# Fitting a nanobody to a Nocardia DUF222 protein

How does a binder grip a surface that is greasy in one place and charged right beside it? Nonpolar side chains need a close fit, while charged groups need partners to replace the water they lose. That was the problem posed by this site on a DUF222 domain-containing protein from Nocardia.

The target, possibly one domain of the full protein: MDFDDLTARIATALAPGWRVQRRSTALRHAVLAGPEDQSLILEHGDDSHRRSRHGRLLIEGGYSPFGAYRHSGDPDHRITVAAHRTPEAIAADITSRLLPDYRQTLADYRTRAHHDAAALTQRDALADQLATLLAPVRRPQPDHLEYGSTDDPVSGRIRLLHHGDAEVELRLSRDRVVELVRLLASQRKNTRSS

The starting nanobody: QVQLVETGGGLVQAGGSLRLSCATSGFTFPILIAGWYRQAPGKERELVASITIDGTTNYADSVKGRFTISRDNAKNTISLEMNSLKPDDTAVYYCNIRGFGGGYYSNWGQGTQVTVSS

The two are predicted to dock like this:
């Protein structure tokens, strides 16, 4: 059975939702896509410089699109199996030996990505709120606000940062500078009034 | 380098449908939020729909129930299915991708024109 047939039959044997996503034309290498952003990278070990890999399939869990959340030193989820075994036997090995730990690592990376996406959503909501308060504003980016012009008594820009802070640059008329300083001084007294 | 290519725009009668597609490539970190924005002449760009990496969607009130955003992480595509189109939907539609890595906060495609005739 050639490599292309073998990998297609492995995908069928794994479960509904697994399919061959792409193949290399230069090497016996394939990516299977599965449900819930799961993927497997399959290589024929005969293409390896390591003789111990000859006659075996090398099978590894993939993490796209969450790969950037992988840290140095995280475990690799990888097995090897004899390449002459049936597709069903190979799929059974993947299911028992690879998928449980791989799925946990993928879920951990997805959770990290979810927290980052939630942080960006909250920042967009804050930007929307600020835009409403300052209307009219220009928004060259979803998280950047530009307010006023040089002819106005107050003009400036707000850039929301990924740590939850904001950078604010203001150009103020003389009277508006005094107002700002009074506000800042008032906040300092309140913060220290314990 | 990051590339965003929008396709699927065109001229359509009111009540018609279009499907926009955005092919993304060249990024080195995950797209945390992807979205479609639109800009009518003389107006600021406005959010139409967004979708997070884990599939959470958000829609402008003016398009709720008529438009559906989706993403295919395996193919790096973001799609906008637009049904029951109205003349007020006429605009250039832009794809945008965002993440915490450098550079993506400002990435916009060239846009695709959607024109809805009455």
């Amino acid at each position: 059975m050639d490599f292309d047939d073998l990998t297609a039959r492995i995908a069928t044997a794994l479960a509904p939702g697994w399919r061959v996503q792409r193949r290399s034309t230069a090497l016996r290498h394939a990516v299977l896509a599965g449900p819930e952003d799961q993927s497997l990278i399959l290589e024929h070990g005969d293409d390896s410089h390591r003789r111990s890999r000859h006659g075996r399939l090398l099978i590894e869990g993939g993490y796209s699109p969450f790969g950037a959340y992988r840290h140095s030193g995280d475990p690799d989820h990888r097995i090897t199996v004899a390449a002459h075994r049936t597709p069903e036997a190979i799929a059974a090995d993947i299911t028992s030996r690879l998928l449980p730990d791989y799925r946990q690592t993928l879920a951990d990376y997805r959770t990290r990505a979810h927290h980052d996406a939630a942080a960006l959503t909250q920042r967009d909501a804050l930007a929307d709120q600020l835009a409403t308060l300052l209307a009219p504003v220009r928004r060259p980016q979803p998280d950047h606000l530009e307010y006023g012009s040089t002819d106005d008594p107050v003009s400036g820009r707000i850039r929301l940062l990924h740590h939850g802070d904001a950078e604010v640059e203001l150009r103020l008329s003389r009277d508006r500078v005094v107002e700002l300083v009074r506000l800042l001084a008032s906040q300092r007294k309140n913060t220290r009034s314990s | 380098q990051v590339q965003l290519v929008e396709t699927g725009g065109g001229l359509v009668q009111a009540g018609g449908s279009l499907r926009l597609s955005c092919a993304t490539s060249g990024f080195t970190f995950p797209i945390l939020i992807a979205g479609w924005y639109r800009q009518a002449p003389g107006k600021e760009r406005e959010l139409v729909a967004s979708i997070t990496i884990d599939g959470t969607t958000n829609y402008a009130d003016s398009v709720k129930g008529r438009f559906t955003i989706s993403r295919d992480n395996a193919k790096n595509t973001i799609s906008l299915e637009m049904n029951s189109l109205k003349p007020d939907d006429t605009a250039v539609y832009y794809c945008n991708i965002r993440g915490f890595g450098g550079g993506y906060y400002s990435n916009w495609g060239q846009g695709t024109q959607v024109t809805v005739s009455s």

Every structure and binding effect here, however reasonable it looks, was computed rather than measured. Residues are numbered sequentially along each chain, not by an antibody scheme.

At the start, the binder's L32 and I33, in CDR1, and T52, I53 and D54, in CDR2, lay against a target helix bearing A113, H114, D116, A117 and L120. The binder's P30 met A68 and Y69 in a neighbouring aromatic patch. From CDR3, R98 formed a salt bridge with the target's D124, while framework residues Y37 and W108 reached a target loop at Q141 and P142. Each round altered the best design so far, the baseline.

## CDR1, CDR3 and the aromatic patch

Round 1 tried P30→Y, which ranked far lower than the baseline. The compact proline had rested on the target's A68 and Y69, and with tyrosine the nanobody could no longer be placed reliably. A large ring probably needed more room than this patch offered.

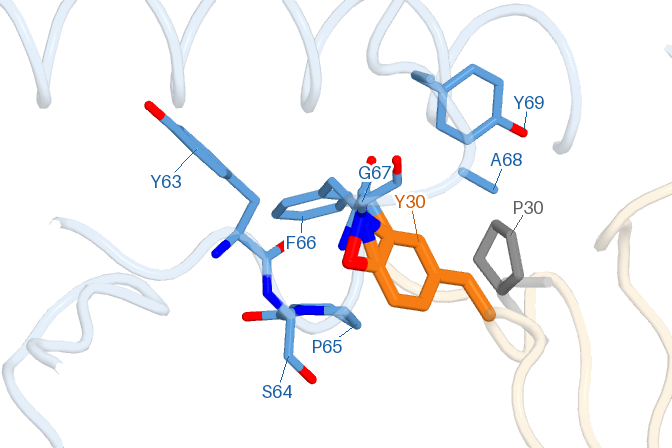
P30→Y beside target residues F66, A68 and Y69, with the old side chain in gray, the new one in orange and the target's residues in blue. The close-ups each come from a single predicted structure, whose polar contacts are dashed; the text follows the consensus of the predictions, so the two can differ.

In round 2, F29→M + I33→Y was predicted to be strongly deleterious. F29 had made no lasting contact, whereas I33 had leaned on the target's L120. The variant had no dependable pose. Crowding at L120 was a plausible cause, although this round could not separate the two substitutions.

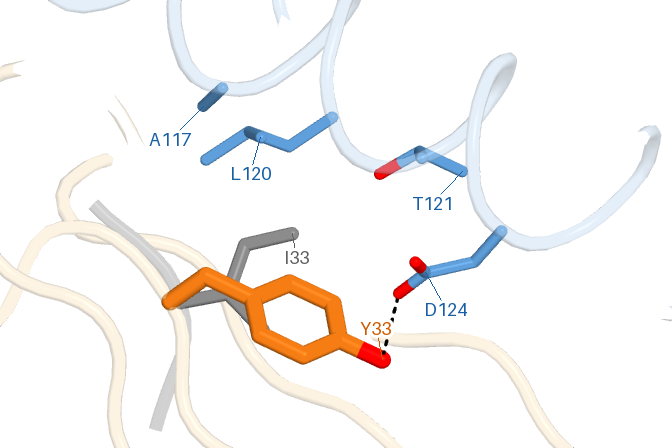
I33→Y near target residues A117, L120, T121 and D124.

Round 3, F100→Y, ranked higher and became the baseline. Phenylalanine had lain against the target's D116, L120 and H162, but the pose shifted and tyrosine settled on A68 and Y69. The binder's P30 moved from A68 to P65 and F66, and its Y104 gained a hydrogen bond to D116. Meanwhile, L32 let go of the target's D116, and T52 of A117. The added hydroxyl may have suited the ring to a more exposed position, favoring a different seating of the whole nanobody.

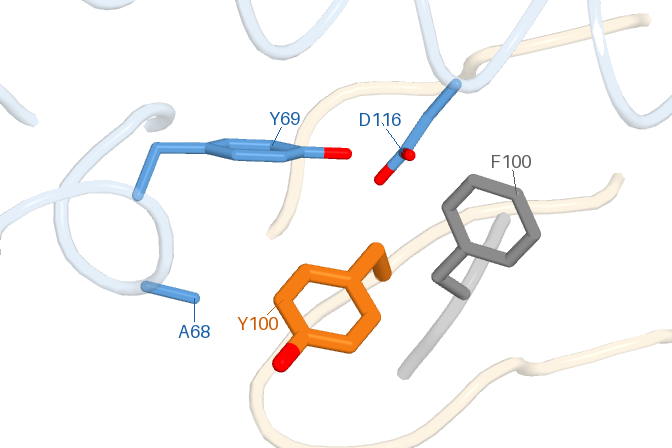
F100→Y with target residues A68, Y69 and D116, the old binder superimposed on the new pose.

F29→I, in round 4, was predicted to be deleterious. F29 had only grazed the target's P65, and isoleucine found no regular partner. At the target's D116, the binder's L32 gained packing while Y104 lost it. The effect may have been indirect, through the shape of CDR1.

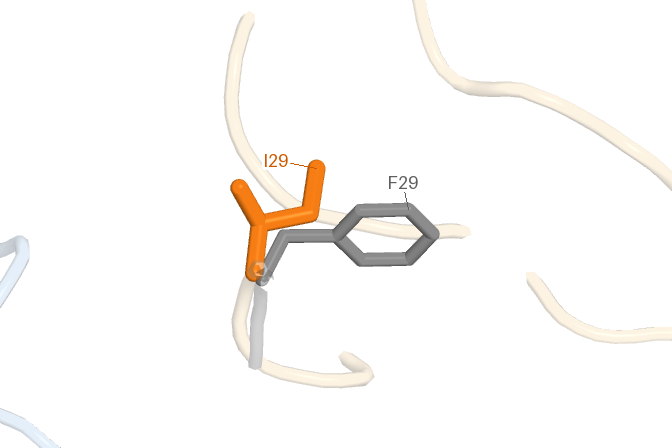
F29→I, with the old binder superimposed on the new pose and no target residue close enough to show.

## The helix face and its charged edge

Round 5 combined R98→N + G102→E and ranked far lower. R98 had paired with the target's D124 and rested on P142, despite the nearby positive charge of R123, while G102 had just brushed A68. No convincing pose emerged. Removing a positive charge and adding a negative one probably suited this acidic region poorly, but neither substitution was tested alone.

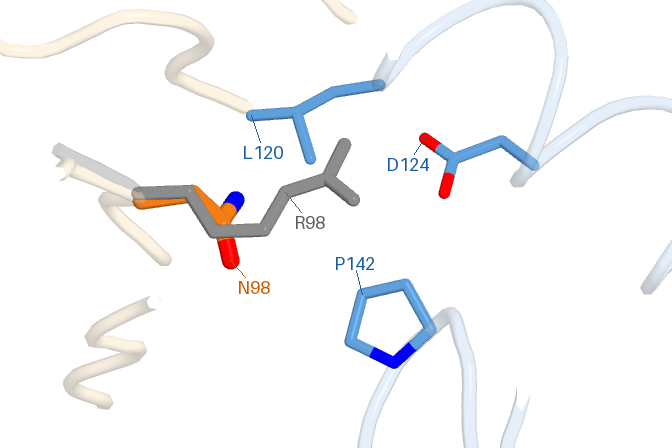
R98→N with target residues L120, D124 and P142, the variant superimposed on the earlier design's pose.

The prediction for round 6, L32→W, was strongly deleterious. Leucine had nestled among the target's A113, A117 and L120, and tryptophan left the complex without a reliable arrangement. Alanines one helical turn apart offer a shallow nonpolar seat, which the broad indole presumably overfilled.

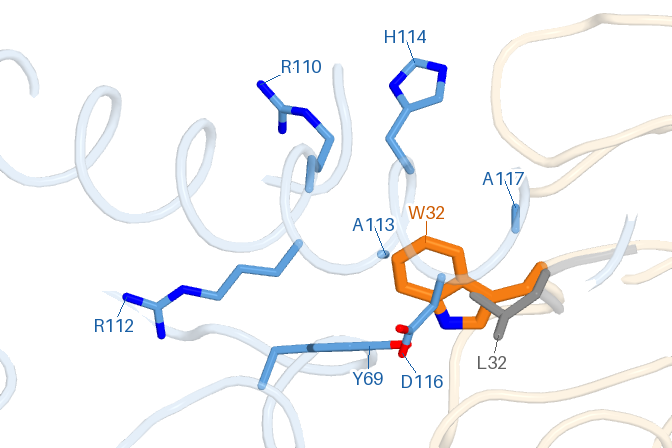
L32→W amid target residues including Y69, A113, D116 and A117.

With D54→Y + Y104→F, round 7 ranked far below the baseline. Y54 kept the aspartate's contact with the target's H114 and added A117. F104, lacking a hydroxyl, lost the hydrogen bond to the target's D116 but lay against D116, L120 and H162. The added packing brought no predicted benefit, and the contacts did not reveal which substitution was responsible.

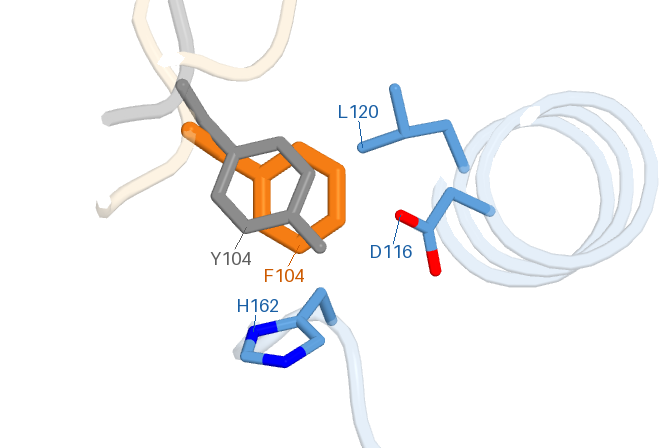
Y104→F beside target residues D116, L120 and H162.

Round 8 tested L32→W + R98→K, and it too ranked far lower. The leucine on the helix and the arginine at the target's D124 were both gone, and no trustworthy pose remained. Because tryptophan alone had already been so costly, this said little about whether lysine could stand in for arginine.

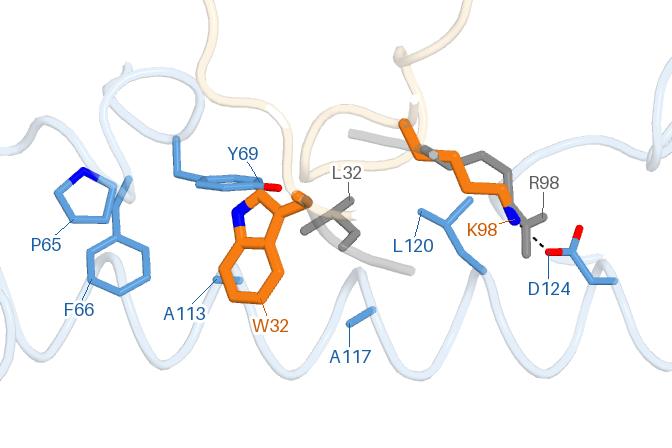
L32→W + R98→K with target residues including Y69, A113, A117, L120 and D124.

## Between the aromatic patch and the helix

In round 9, Y100→F + Y104→L was predicted to be deleterious. The pose shifted, and residue 100 left the target's A68 and Y69 for H162. L104 kept none of the tyrosine's contact with D116, and the binder's P30 slid from P65 and F66 back to A68. This largely undid the rearrangement of round 3, consistent with a role for the Y100 hydroxyl, though L104 may have contributed.

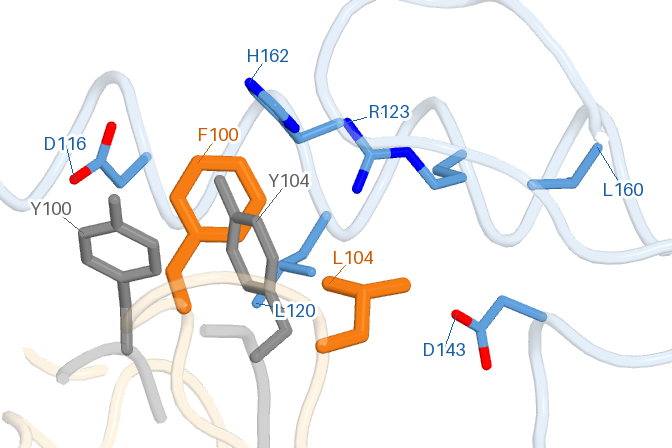
Y100→F + Y104→L near target residues D116, L120 and H162, the old binder superimposed on the new pose.

Round 10 brought I53→F + S106→M, which ranked much lower. F53 retained the isoleucine's partners on the target, F66, A113 and H114, and added A117, which the binder's L32 lost. Methionine gave up serine's hydrogen bond to the target's Q141 and scarcely reached it. R98 also came off P142, and Y104 lost its hydrogen bond to D116. Crowding at the helix, the missing serine hydroxyl, or both could have been the cause.

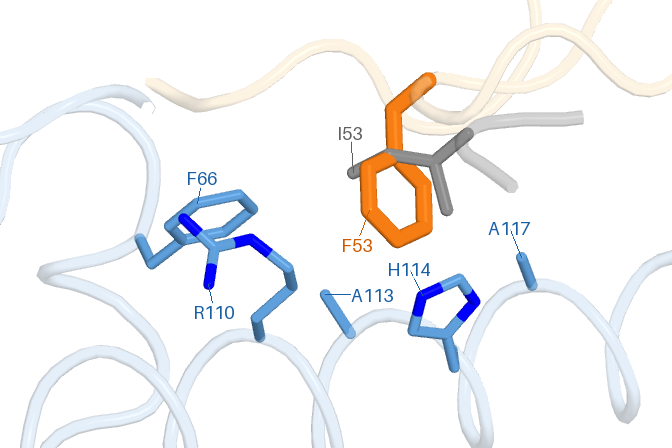
I53→F among target residues F66, R110, A113, H114 and A117.

P30→V + Y105→S, in round 11, was predicted to be beneficial, and both substitutions joined Y100 in the baseline. Proline had touched the target's P65 and F66, whereas valine spanned F66, A68 and Y69. The binder's L32 regained D116, and R98 added packing on L120 and a salt bridge to D143, although framework E44 lost the target's R138. A small branched side chain seemed well matched to the aromatic patch. Still, valine could not take sole credit: position 105 had no stable contact before or after, but might have influenced the shape of CDR3.

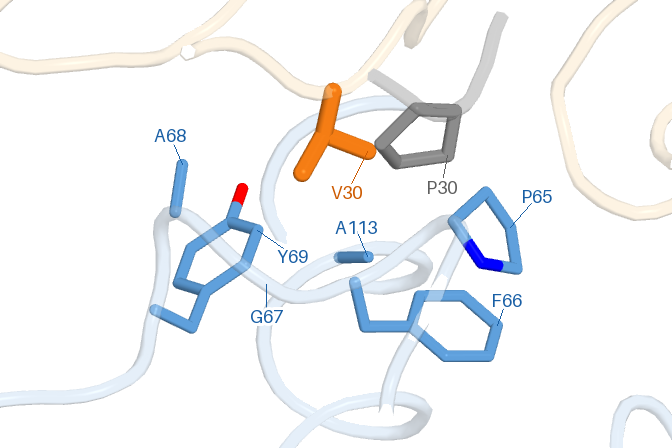
P30→V beside target residues including P65, F66, A68 and Y69.

Round 12 paired L32→F + Y100→L and ranked far lower than this new baseline. L32 had covered the target's A113, D116, A117 and L120, and Y100 had covered A68 and Y69. The variant could not be positioned with confidence. A ring at position 32 may again have been too bulky, though losing the tyrosine could have mattered as much.

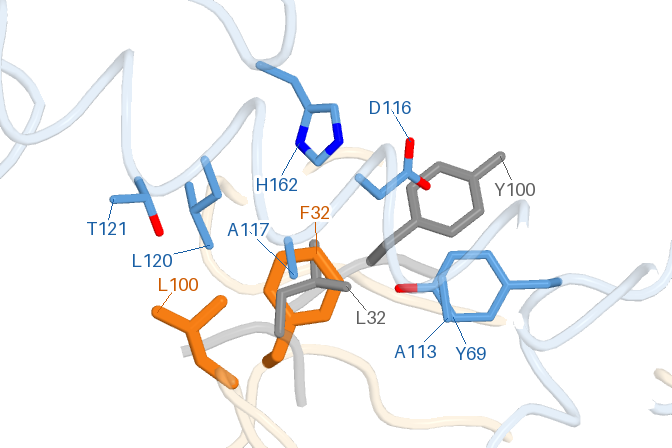
L32→F + Y100→L with target residues including Y69, A113, A117, L120 and H162.

## Around the target's L120

For round 13, I33→P was predicted to be highly deleterious. Isoleucine had sat against the target's L120, and with proline no credible pose was found. Proline restricts the backbone and lacks an amide hydrogen, so it may have distorted the segment that also carried L32.

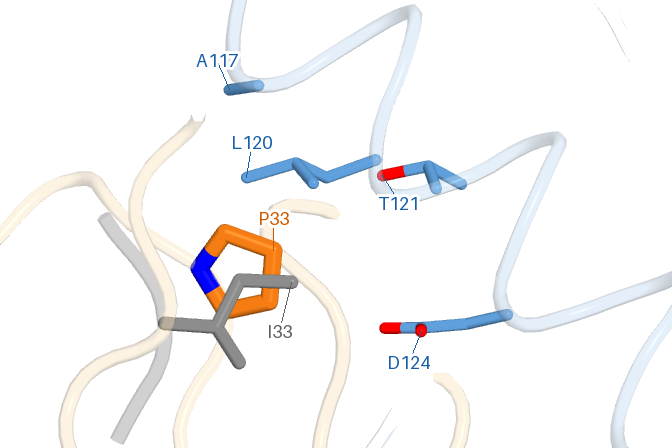
I33→P facing target residues A117, L120, T121 and D124.

I33→H followed in round 14 and likewise ranked far lower. Again, a pose with isoleucine on the target's L120 gave way to an uncertain one, this time without proline's backbone restriction. Taken with the tyrosine and proline variants, the polar ring of histidine suggested that this position needed a branched aliphatic side chain.

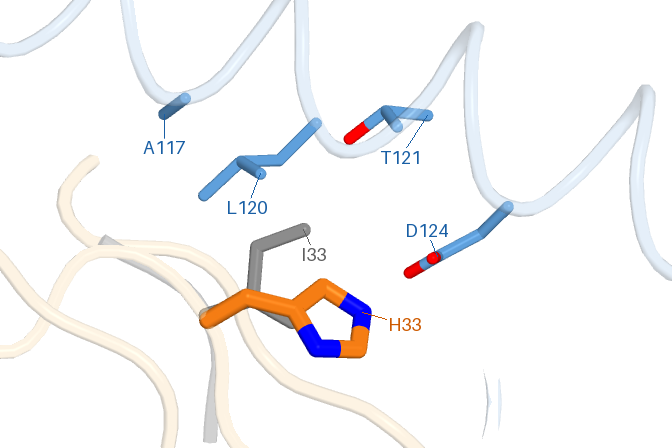
I33→H facing target residues A117, L120, T121 and D124.

## CDR2, CDR3 and the target's aspartates

In round 15, N58→K was predicted to be neutral, and the baseline was kept. Asparagine had had no consistent partner, while lysine formed a salt bridge with the target's D128. Such a pair may barely repay the cost of shedding water and immobilizing a flexible side chain.

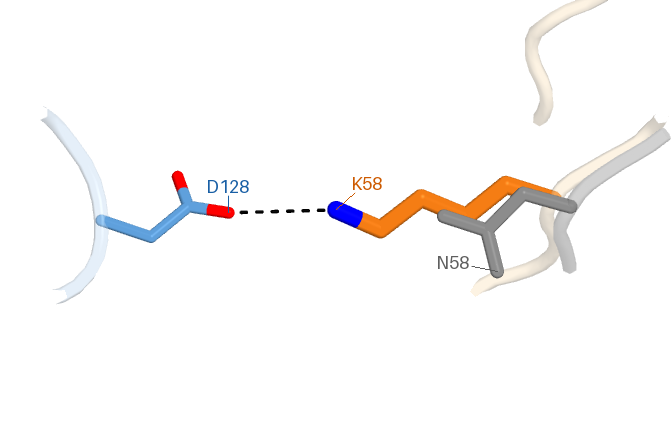
N58→K with target residue D128.

Round 16, N58→K + G102→R, ranked about level with the baseline and was not carried forward. K58 again paired with the target's D128, but neither glycine nor arginine at position 102 held a steady contact. The extra charge probably stayed in solvent.

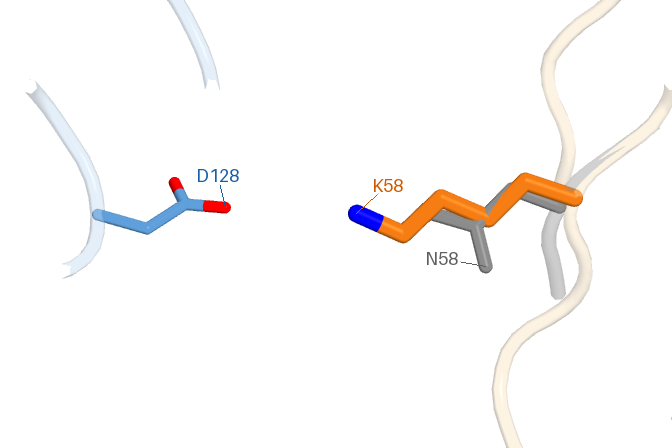
N58→K, from the paired substitution, with target residue D128.

G99→A made no appreciable difference to the ranking in round 17, so glycine stayed. Neither residue engaged the target consistently, and CDR3 apparently had room for an added methyl group.

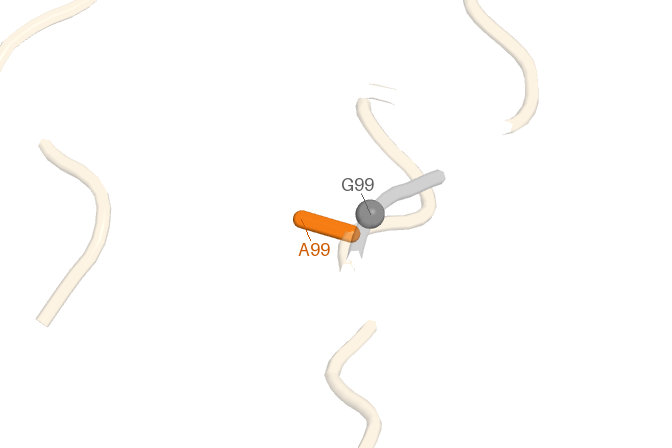
G99→A, with no target residue near enough to be drawn.

Round 18 tried Y104→D, which was predicted to be neutral and was not kept. Tyrosine had packed against and hydrogen-bonded to the target's D116 and H162, and aspartate held neither. The binder's I53 also lost H114, and R98 lost L120 and D143. In exchange, framework E44 met the target's R138, and R45 hydrogen-bonded to the backbone of P140. Those gains may have offset the losses, but the contacts did not fully explain the result.

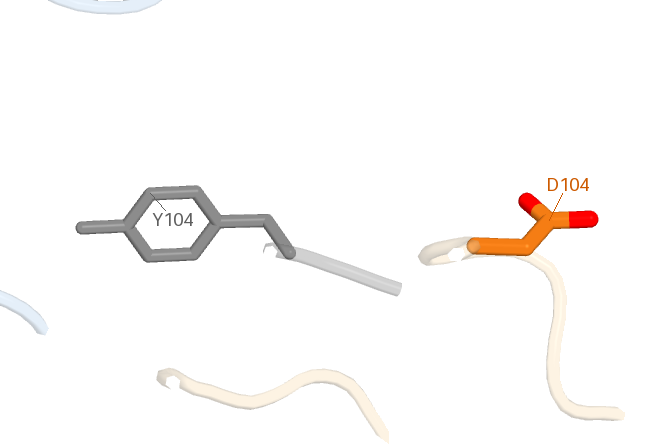
Y104→D, with the old binder superimposed on the new pose and no target residue close enough to show.

## The interface as a whole

The best design was the baseline from round 11, carrying P30→V + F100→Y + Y105→S. It ranked far higher than the starting nanobody, and its interface was predicted with moderate confidence.

Its sequence: QVQLVETGGGLVQAGGSLRLSCATSGFTFVILIAGWYRQAPGKERELVASITIDGTTNYADSVKGRFTISRDNAKNTISLEMNSLKPDDTAVYYCNIRGYGGGYSSNWGQGTQVTVSS

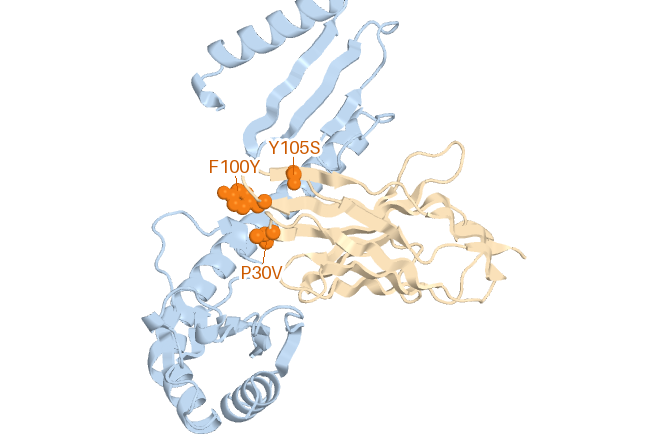
The final complex, with the target in pale blue, the binder in pale orange and the side chains that differ from the start as orange spheres.

So what did this target want? The predictions favored aliphatic side chains against its helix, most clearly the binder's L32 and I33, with I53 alongside. On the aromatic patch, they favored a compact residue such as valine at binder position 30 and tyrosine over phenylalanine at 100. At the polar edge, the best model had R98 bridging the target's D124 and D143, S106 and W108 hydrogen-bonding to Q141, and Y37 on P142, although none of these binder residues was tested alone.

The predictions argued against large rings at binder positions 30 and 32, proline or histidine at 33, and isoleucine at 29. They were indifferent to an added salt bridge from position 58 and tolerated aspartate in place of the well-connected Y104. Overall, they favored side chains sized to fit the nonpolar centre of the site over those that merely added contacts.